# Mutating a nanobody against glutathione-specific gamma-glutamylcyclotransferase

The target, glutathione-specific gamma-glutamylcyclotransferase: MYPGEGTPKATWIFGYGSLVWRPDFEFAERRAGFLRDRARRFWQGSTDHRGVPGRPGRVVTLVPEAGALCFGTAYRLSEANRESVLVGLDYRERGGFTRERVPVYFCEEGRATGESVSAVLYVATEANSNYLGPATLENMARQISQSRGPSGPNVEYVIRLAEALREMGAEDDQVFALEARLHALD

The starting nanobody (VHH): QVKLQESGGGLVQPGGSLRLSCASSVPLLVLTEMGWYRQAPGKQRELVAGINNVGRTKYADSVKGRFTISRDDAKNTVFLQMNSLTTEDTAVYYCNARLLGVGESQDYWGQGTQVTVSS

Predicted structure:
Amino acid sequence: MYPGEGTPKATWIFGYGSLVWRPDFEFAERRAGFLRDRARRFWQGSTDHRGVPGRPGRVVTLVPEAGALCFGTAYRLSEANRESVLVGLDYRERGGFTRERVPVYFCEEGRATGESVSAVLYVATEANSNYLGPATLENMARQISQSRGPSGPNVEYVIRLAEALREMGAEDDQVFALEARLHALD
Amino acid sequence: QVKLQESGGGLVQPGGSLRLSCASSVPLLVLTEMGWYRQAPGKQRELVAGINNVGRTKYADSVKGRFTISRDDAKNTVFLQMNSLTTEDTAVYYCNARLLGVGESQDYWGQGTQVTVSS
């Protein structure tokens, strides 16, 4: 018998960036949900997928913000996949992302169901060497419109995230405002 | 940073066999998928075989039954056993690995190893 084989606790991962539309791992369950008191902000620089060194793109992180809701997707990991996914994501922590456990409130078409789970997420803080911090909507849109990396243009990241949030009935002021500005710059 | 080093390519007669190796600079456990792609002159790079972090494999139709991908986690190495080779298998073979990312996953590529099937 394997040590620790009692009833295993489910492991949930919360995605608020590209994991919302492209998790890149197998999962047993997928649910829309939101965080409380956290805001999604395009304040993290990307030098390795949506930009290059010296010309970073902008991707999302989370910041504390009382009263805010941050919509995204919760994934329950399959038992077979659990260790590899967690080890791989923790390897990413060496690049300045911090692992946290937070409550995620499930929703359907943007409305809370009353159910919640404890989920793991990863966030870049001001300590991250690629953290860019706040900028005006116009400056962020301009930077995003001009940035490209190995994963493709930074514009695609915003468009895909906006589409995914819209499909789940979620609200997000910065994502949709950026989408609109990027279309106007087109 | 993930570095991949291929070996085992070479010249082989039709009907012969070769075994390619791809050594990873990081434990295979941190990679969600590894695989082999190939590119013949004048053609686009195509998937040959893949193996994910739970051991599930996939193969291009043209190599099913002839090629076998496998992994050895203790050696941080993925292998491609190629049997019953034909001239259509001549190509540069590239190892690929995918590192799972919080923002987005990252692909890494080896420099490639030449496989030539010729009489």

The target site includes loop residues Arg22 to Glu26 and His49, a helical stretch from Glu83 to Glu93, helical Ser18 and Leu19, and strand residues Gln44, Val59, Phe97 and Tyr122. Numbering runs sequentially along each chain and follows no antibody scheme. Every structure and binding outcome here is computed, not measured.

Each mutant is made from the current lead and compared with it, beginning with the starting nanobody.

## Mutant 1: L29I + G103Y + E104G

The starting nanobody cannot be placed reliably, so its Leu29 (CDR1), Gly103 and Glu104 (CDR3) have no assigned contacts. What does mutating all three do?

Predicted binding is improved, and this becomes the current lead. Ile29 rests against target Glu83 and Ser84. Tyr103 nestles among target Gln44, His49, Val59 and Phe97 and hydrogen-bonds to the Val60 backbone, while Gly104 makes little contact. The aromatic ring plausibly supplies an anchor, though no mutation is tested alone.

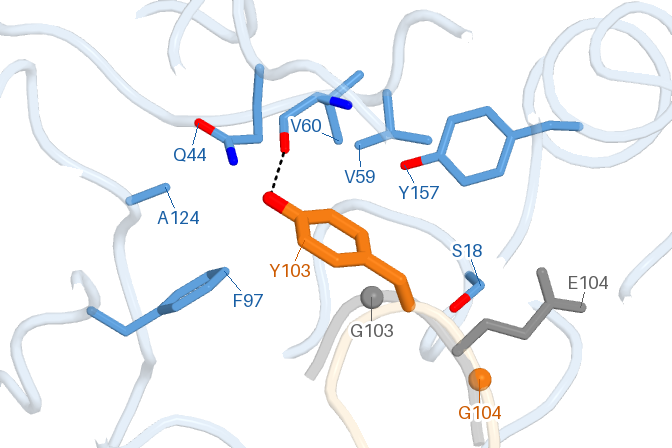
G103Y + E104G near target Ser18, Gln44, Val59, Val60 and Phe97, with old side chains gray, new ones orange and target residues blue. Here and below, any dashes link polar atoms that lie close in one sampled model; the text goes by what most predictions agree on, which may be fewer bonds.

## Mutant 2: N52M + V102A

Binder Asn52 (CDR2) hydrogen-bonds to target Glu26. Binder Val102 (CDR3) lies against target Glu93, Phe97 and Tyr122, its backbone bonding to Ser18 and Glu93. How do methionine and alanine compare?

Predicted affinity decreases sharply, and the placement becomes uncertain. Methionine cannot donate asparagine's side-chain hydrogen bond, and alanine fills less space; either could be responsible.

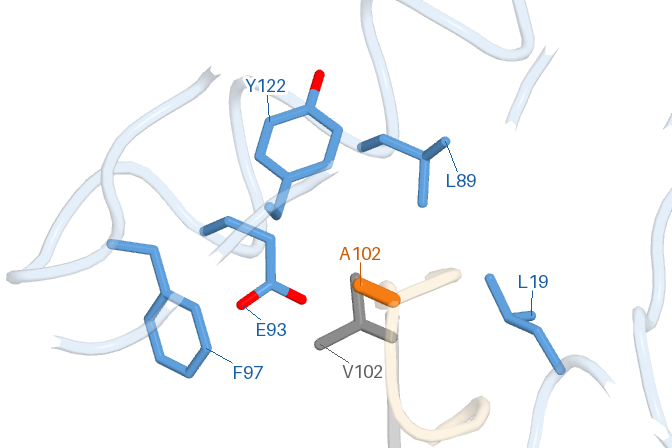
V102A beside target Leu19, Leu89, Glu93, Phe97 and Tyr122.

## Mutant 3: I29L + L100P + Y103P

Binder Ile29 touches target Glu83 and Ser84, Leu100 (CDR3) meets target Asp24, Phe25 and Leu89, and Tyr103 sits by target Val59 and Phe97. What follows from restoring Leu29 and adding two prolines?

The mutant ranks lower. Leu29 loses target Glu83, Pro100 shifts toward Gly88 and Leu89, and Pro103 keeps Val59 and Phe97 but loses Gln44 and His49. Binder Glu33 and Arg98 also approach like charges, target Asp24 and Arg22 respectively. The prolines may reshape CDR3 unfavorably.

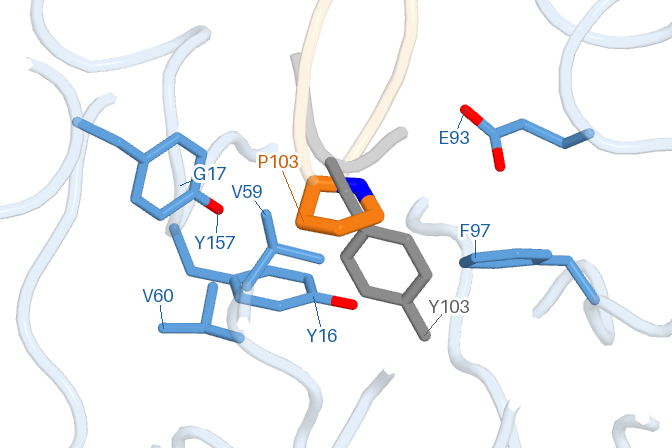
Y103P near target Val59, Val60, Phe97 and Tyr157, with the old binder laid onto the new pose.

## Mutant 4: I29N + S105R + Q106E

Binder Ile29 contacts target Glu83 and Ser84. In CDR3, Ser105 hydrogen-bonds to target Asp24, and Gln106 to target Arg92. What happens with a polar residue at 29 and charges opposite those two partners?

Predicted binding is greatly reduced, with no dependable model of the complex. The charges look complementary, but arginine may be too long here, or asparagine may give up useful nonpolar contact.

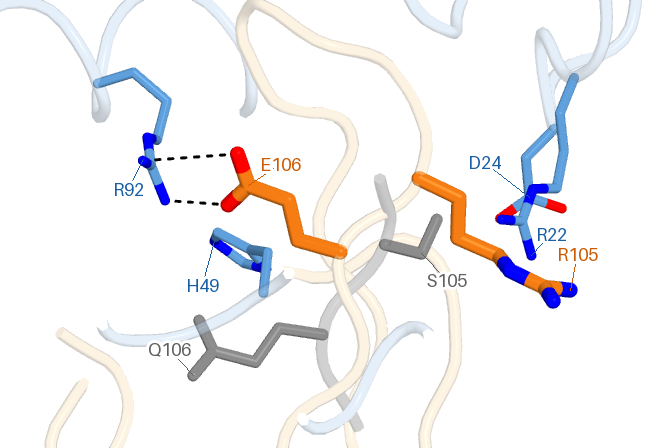
S105R + Q106E near target Arg22, Asp24, His49 and Arg92.

## Mutant 5: L100M + Y103W + G104Y

Binder Leu100 touches target Asp24, Phe25 and Leu89, Tyr103 bonds to the target Val60 backbone, and Gly104 only grazes target Ser18 and His49. How does a bulkier CDR3 fare?

It ranks far lower and cannot be positioned with confidence. Tryptophan lacks tyrosine's hydroxyl, and replacing glycine may crowd the loop, but the effects are inseparable.

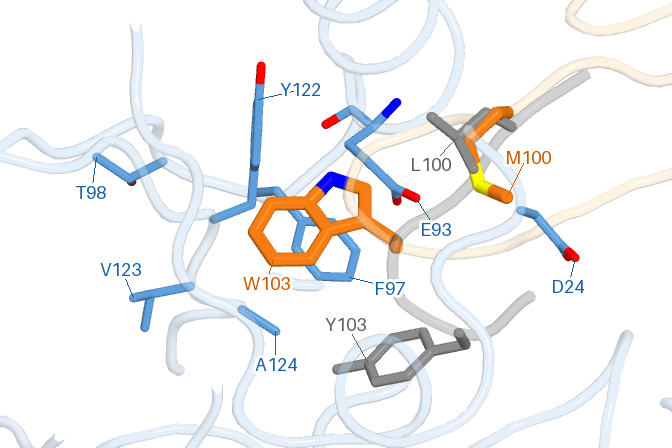
Y103W + L100M with target Asp24, Glu93, Phe97 and Tyr122, the mutant laid onto the earlier design's pose.

## Mutant 6: L100H

Binder Leu100 sits against target Phe25 and Leu89, with Asp24 alongside. What does histidine alone do here?

It is predicted to impair binding severely, leaving no trustworthy placement. A flat, polar ring probably fits this largely hydrophobic patch less well than branched leucine.

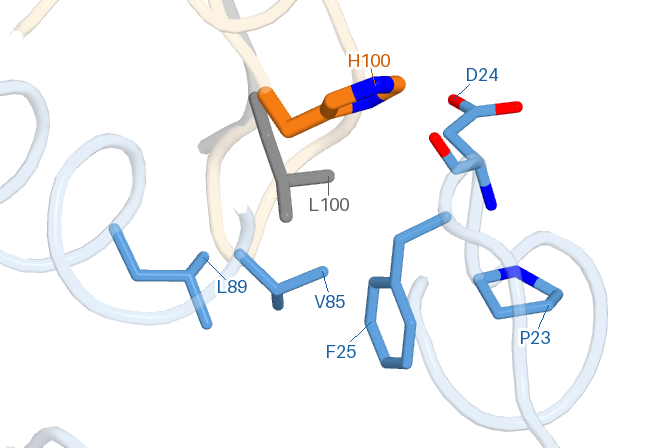
L100H among target Pro23, Asp24, Phe25, Val85 and Leu89.

## Mutant 7: R56H + V102I

Binder Arg56 (CDR2) forms a salt bridge with target Glu26, and Val102 contacts target Glu93, Phe97 and Tyr122. What is the net effect of histidine and isoleucine?

Predicted affinity increases, and both mutations join the current lead. His56 only brushes target Glu26, so that salt bridge appears dispensable. Ile102 keeps valine's partners and backbone bonds. Its extra carbon may fill the space better, although the contacts alone do not explain the gain.

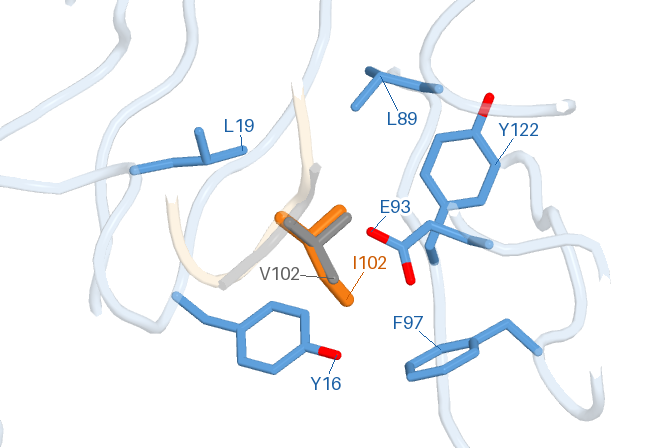
V102I beside target Leu19, Leu89, Glu93, Phe97 and Tyr122.

## Mutant 8: N53K + V54P + L99I

In CDR2, binder Asn53 hydrogen-bonds to target Ser84, and Val54 touches target Ala80 and Asn81. Leu99 (CDR3) leans on target Tyr91 and Arg92. Where does this trio rank?

Predicted binding is reduced. Ile99 keeps its partners, but Lys53 loses the bond to target Ser84 and Pro54 loses target Asn81. Hydrogen bonds from binder Ile29 and Asn52 also vanish, suggesting that a disturbed polar network outweighs some new nonpolar contact elsewhere.

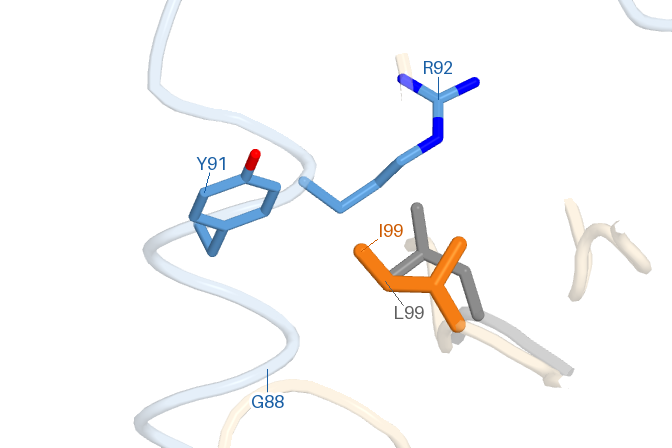
L99I against target Gly88, Tyr91 and Arg92.

## Mutant 9: G101S + I102T + S105A

Binder Gly101 (CDR3) lightly touches target Leu19, Leu89, Arg92 and Glu93. Ile102 meets target Phe97 and Tyr122, and Ser105 bonds to target Asp24. What comes of redistributing hydroxyl groups along the loop?

Predicted affinity drops steeply, and no clear binding mode emerges. Serine may crowd position 101, threonine brings polarity to an aromatic patch, and alanine removes a hydrogen-bonding group. Any could contribute.

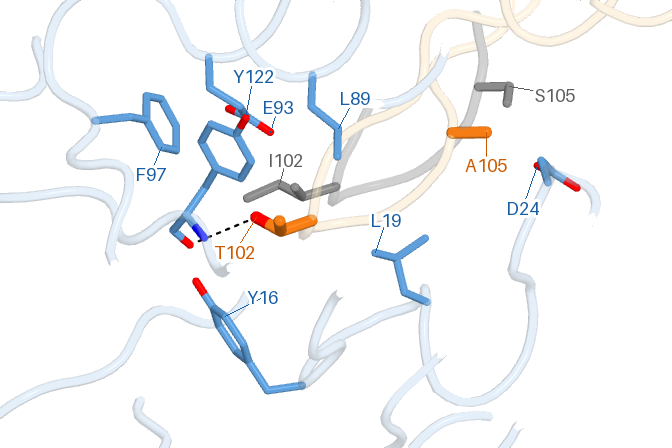
I102T + S105A with target Asp24, Glu93, Phe97 and Tyr122.

## Mutant 10: Q106D

Binder Gln106 now touches target His49 as well as hydrogen-bonding to Arg92. How does a shorter, acidic side chain compare?

It is predicted to boost binding and enters the current lead. Asp106 forms a salt bridge with target Arg92 and a hydrogen bond to His49, which probably outweigh small losses at binder Tyr103 and Ser105. Mutant 4 also had an acid here, so its trouble may lie in glutamate's length or the accompanying mutations.

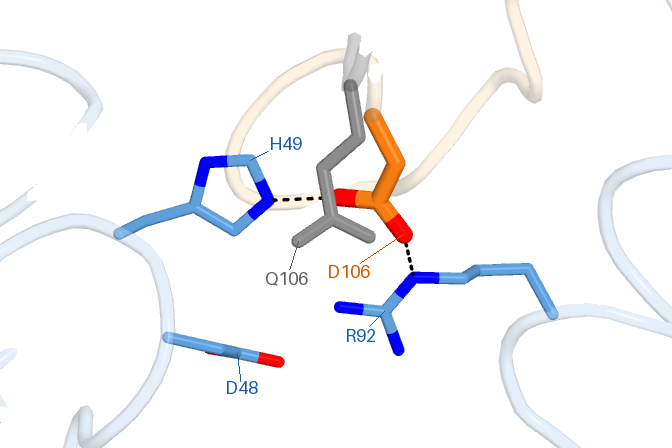
Q106D near target Asp48, His49 and Arg92.

## Mutant 11: V30I + L31F + V54A

In CDR1, binder Val30 contacts target Tyr91, and Leu31 skims target Ser84. Val54 meets target Ala80 and Asn81. What results from enlarging the first two and trimming the third?

The mutant ranks higher and becomes the current lead. Ile30 stays on target Tyr91, and the Phe31 backbone bonds to target Ser84. Ala54 makes only faint contact, while binder Asn53 gains target Asn81. The loops may settle better along the helix, though credit cannot be divided.

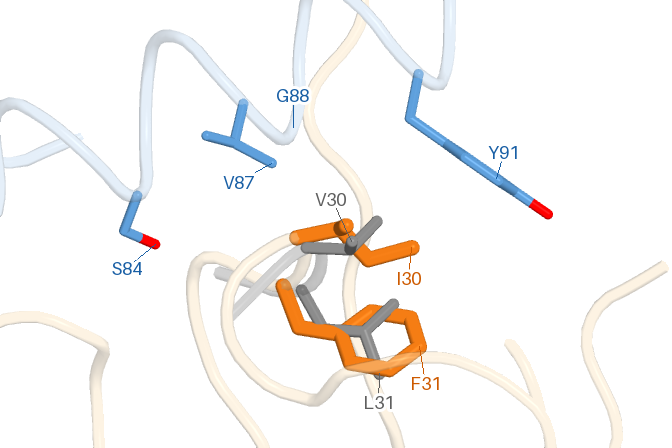
V30I + L31F along target Ser84, Val87, Gly88 and Tyr91.

## Mutant 12: G101M

Binder Gly101 has only glancing contact with target Leu19, Leu89, Arg92 and Glu93. What does a methionine side chain bring?

Predicted binding is drastically reduced, and the complex is no longer reliably modelled. Sparse contact need not mean spare room: glycine probably allows a close approach or a backbone shape that other residues resist, consistent with mutant 9.

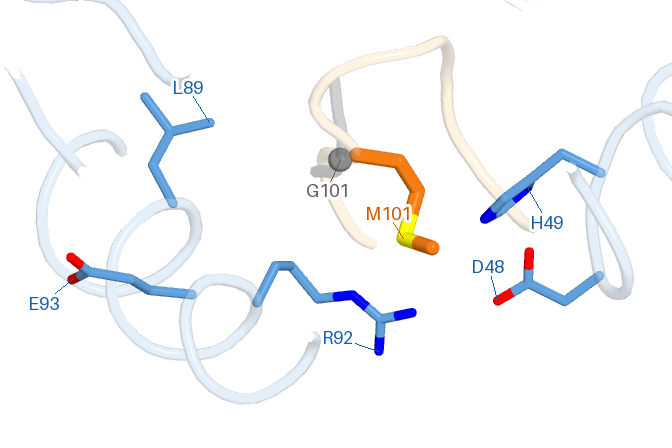
G101M near target His49, Leu89, Arg92 and Glu93.

## Mutant 13: Y103R

Binder Tyr103 lies against target Gln44, Val59 and Phe97 and bonds to the Val60 backbone. How does arginine fare in its place?

It is predicted to diminish binding greatly. Arg103 keeps target Val59 and Phe97 and gains salt bridges to Asp48 and Glu93, but loses Gln44 and the Val60 bond and approaches positively charged Arg92. Salt bridges apparently cannot replace tyrosine's fit, a combination of ring and hydroxyl that proline and tryptophan also lack.

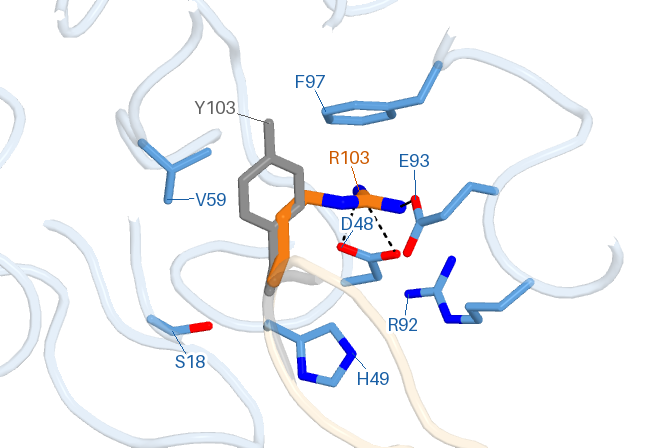
Y103R among target Asp48, Val59, Arg92, Glu93 and Phe97.

## Mutant 14: R98P + G101E

Binder Arg98 (CDR3) forms a salt bridge with target Asp24, and Gly101 sits near target Leu89 and Glu93. What do proline and glutamate do?

Predicted affinity decreases markedly, and the nanobody's position is unresolved. Proline cannot make the salt bridge, while glutamate would put bulk and a like charge beside target Glu93. Either might suffice.

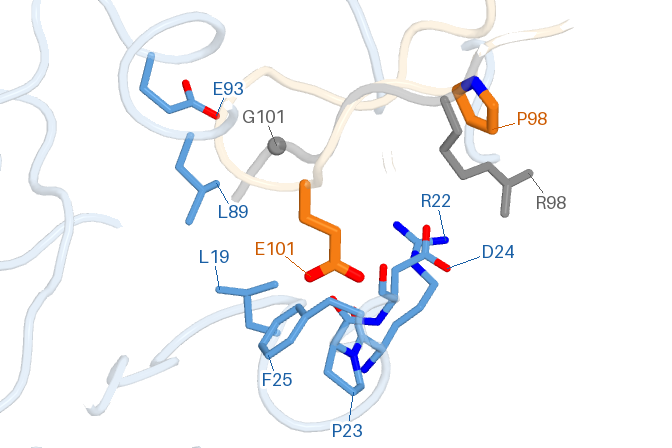
G101E + R98P near target Asp24, Leu89 and Glu93, the mutant laid onto the earlier design's pose.

## Mutant 15: R98Y + L99W + S105H

Binder Arg98 and Ser105 both engage target Asp24, and Leu99 lies along target Gly88, Tyr91 and Arg92. How do three aromatic rings compare?

The mutant ranks much lower, with no convincing placement. Replacing both polar partners of target Asp24 may be costly, and tryptophan may be too large against the helix.

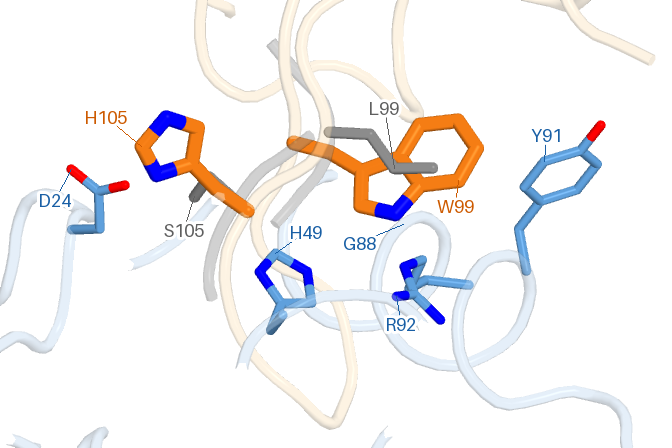
L99W + S105H with target Asp24, Gly88, Tyr91 and Arg92, the mutant laid onto the earlier design's pose.

## Mutant 16: L100T + D106L

Binder Leu100 contacts target Asp24, Phe25 and Leu89, while Asp106 bonds to target His49 and Arg92. What happens when the nonpolar position turns polar and the charged one turns nonpolar?

Predicted binding is strongly reduced. Thr100 bonds to the target Asp24 backbone but loses Leu89. Leu106 touches target His49 and Arg92 without the hydrogen bond or salt bridge, and binder Phe31 and Gly104 lose backbone bonds. Both new side chains seem mismatched to their surroundings.

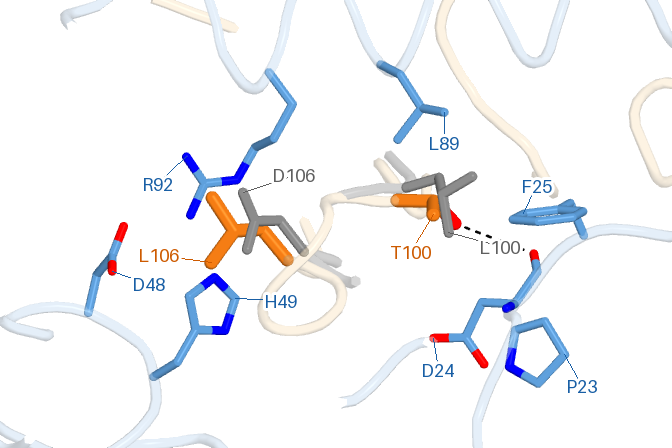
L100T + D106L with target Asp24, Phe25, His49, Leu89 and Arg92.

## The final design and what the target wants

Mutant 11 is the best design overall, carrying L29I + V30I + L31F + V54A + R56H + V102I + G103Y + E104G + Q106D. It ranks far higher than the start, and its interface is predicted with confidence.

Its sequence: QVKLQESGGGLVQPGGSLRLSCASSVPLIIFTEMGWYRQAPGKQRELVAGINNAGHTKYADSVKGRFTISRDDAKNTVFLQMNSLTTEDTAVYYCNARLLGIYGSDDYWGQGTQVTVSS

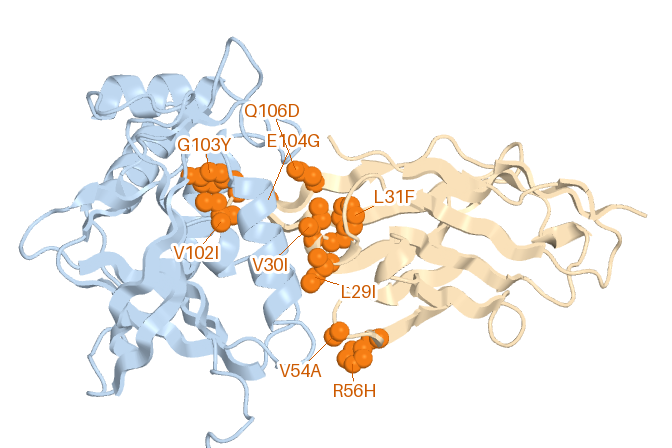
The whole final complex, with the target pale blue, the binder pale orange and side chains that differ from the start as orange spheres.

The predictions favor an interface carried mainly by binder CDR3. Single mutations give the clearest support, for Leu100 against target Phe25 and Leu89, glycine at 101, Tyr103 by target Val59, Val60 and Phe97, and Asp106 facing target His49 and Arg92.

Less directly, they favor branched hydrophobic residues at binder 99 and 102, glycine at 104, and Arg98 and Ser105 as polar partners for target Asp24. In CDR1, Ile29, Ile30 and Phe31 line the target helix from Glu83 to Tyr91. In CDR2, Asn52 and His56 finish hydrogen-bonded to target Glu26, and Asn53 to target Ser84.

The predictions disfavor side chains at binder 101, polar replacements at 100 or 102, trading Tyr103 for a charge, and prolines or added aromatic bulk in this CDR3, though several of these were tried only in combination.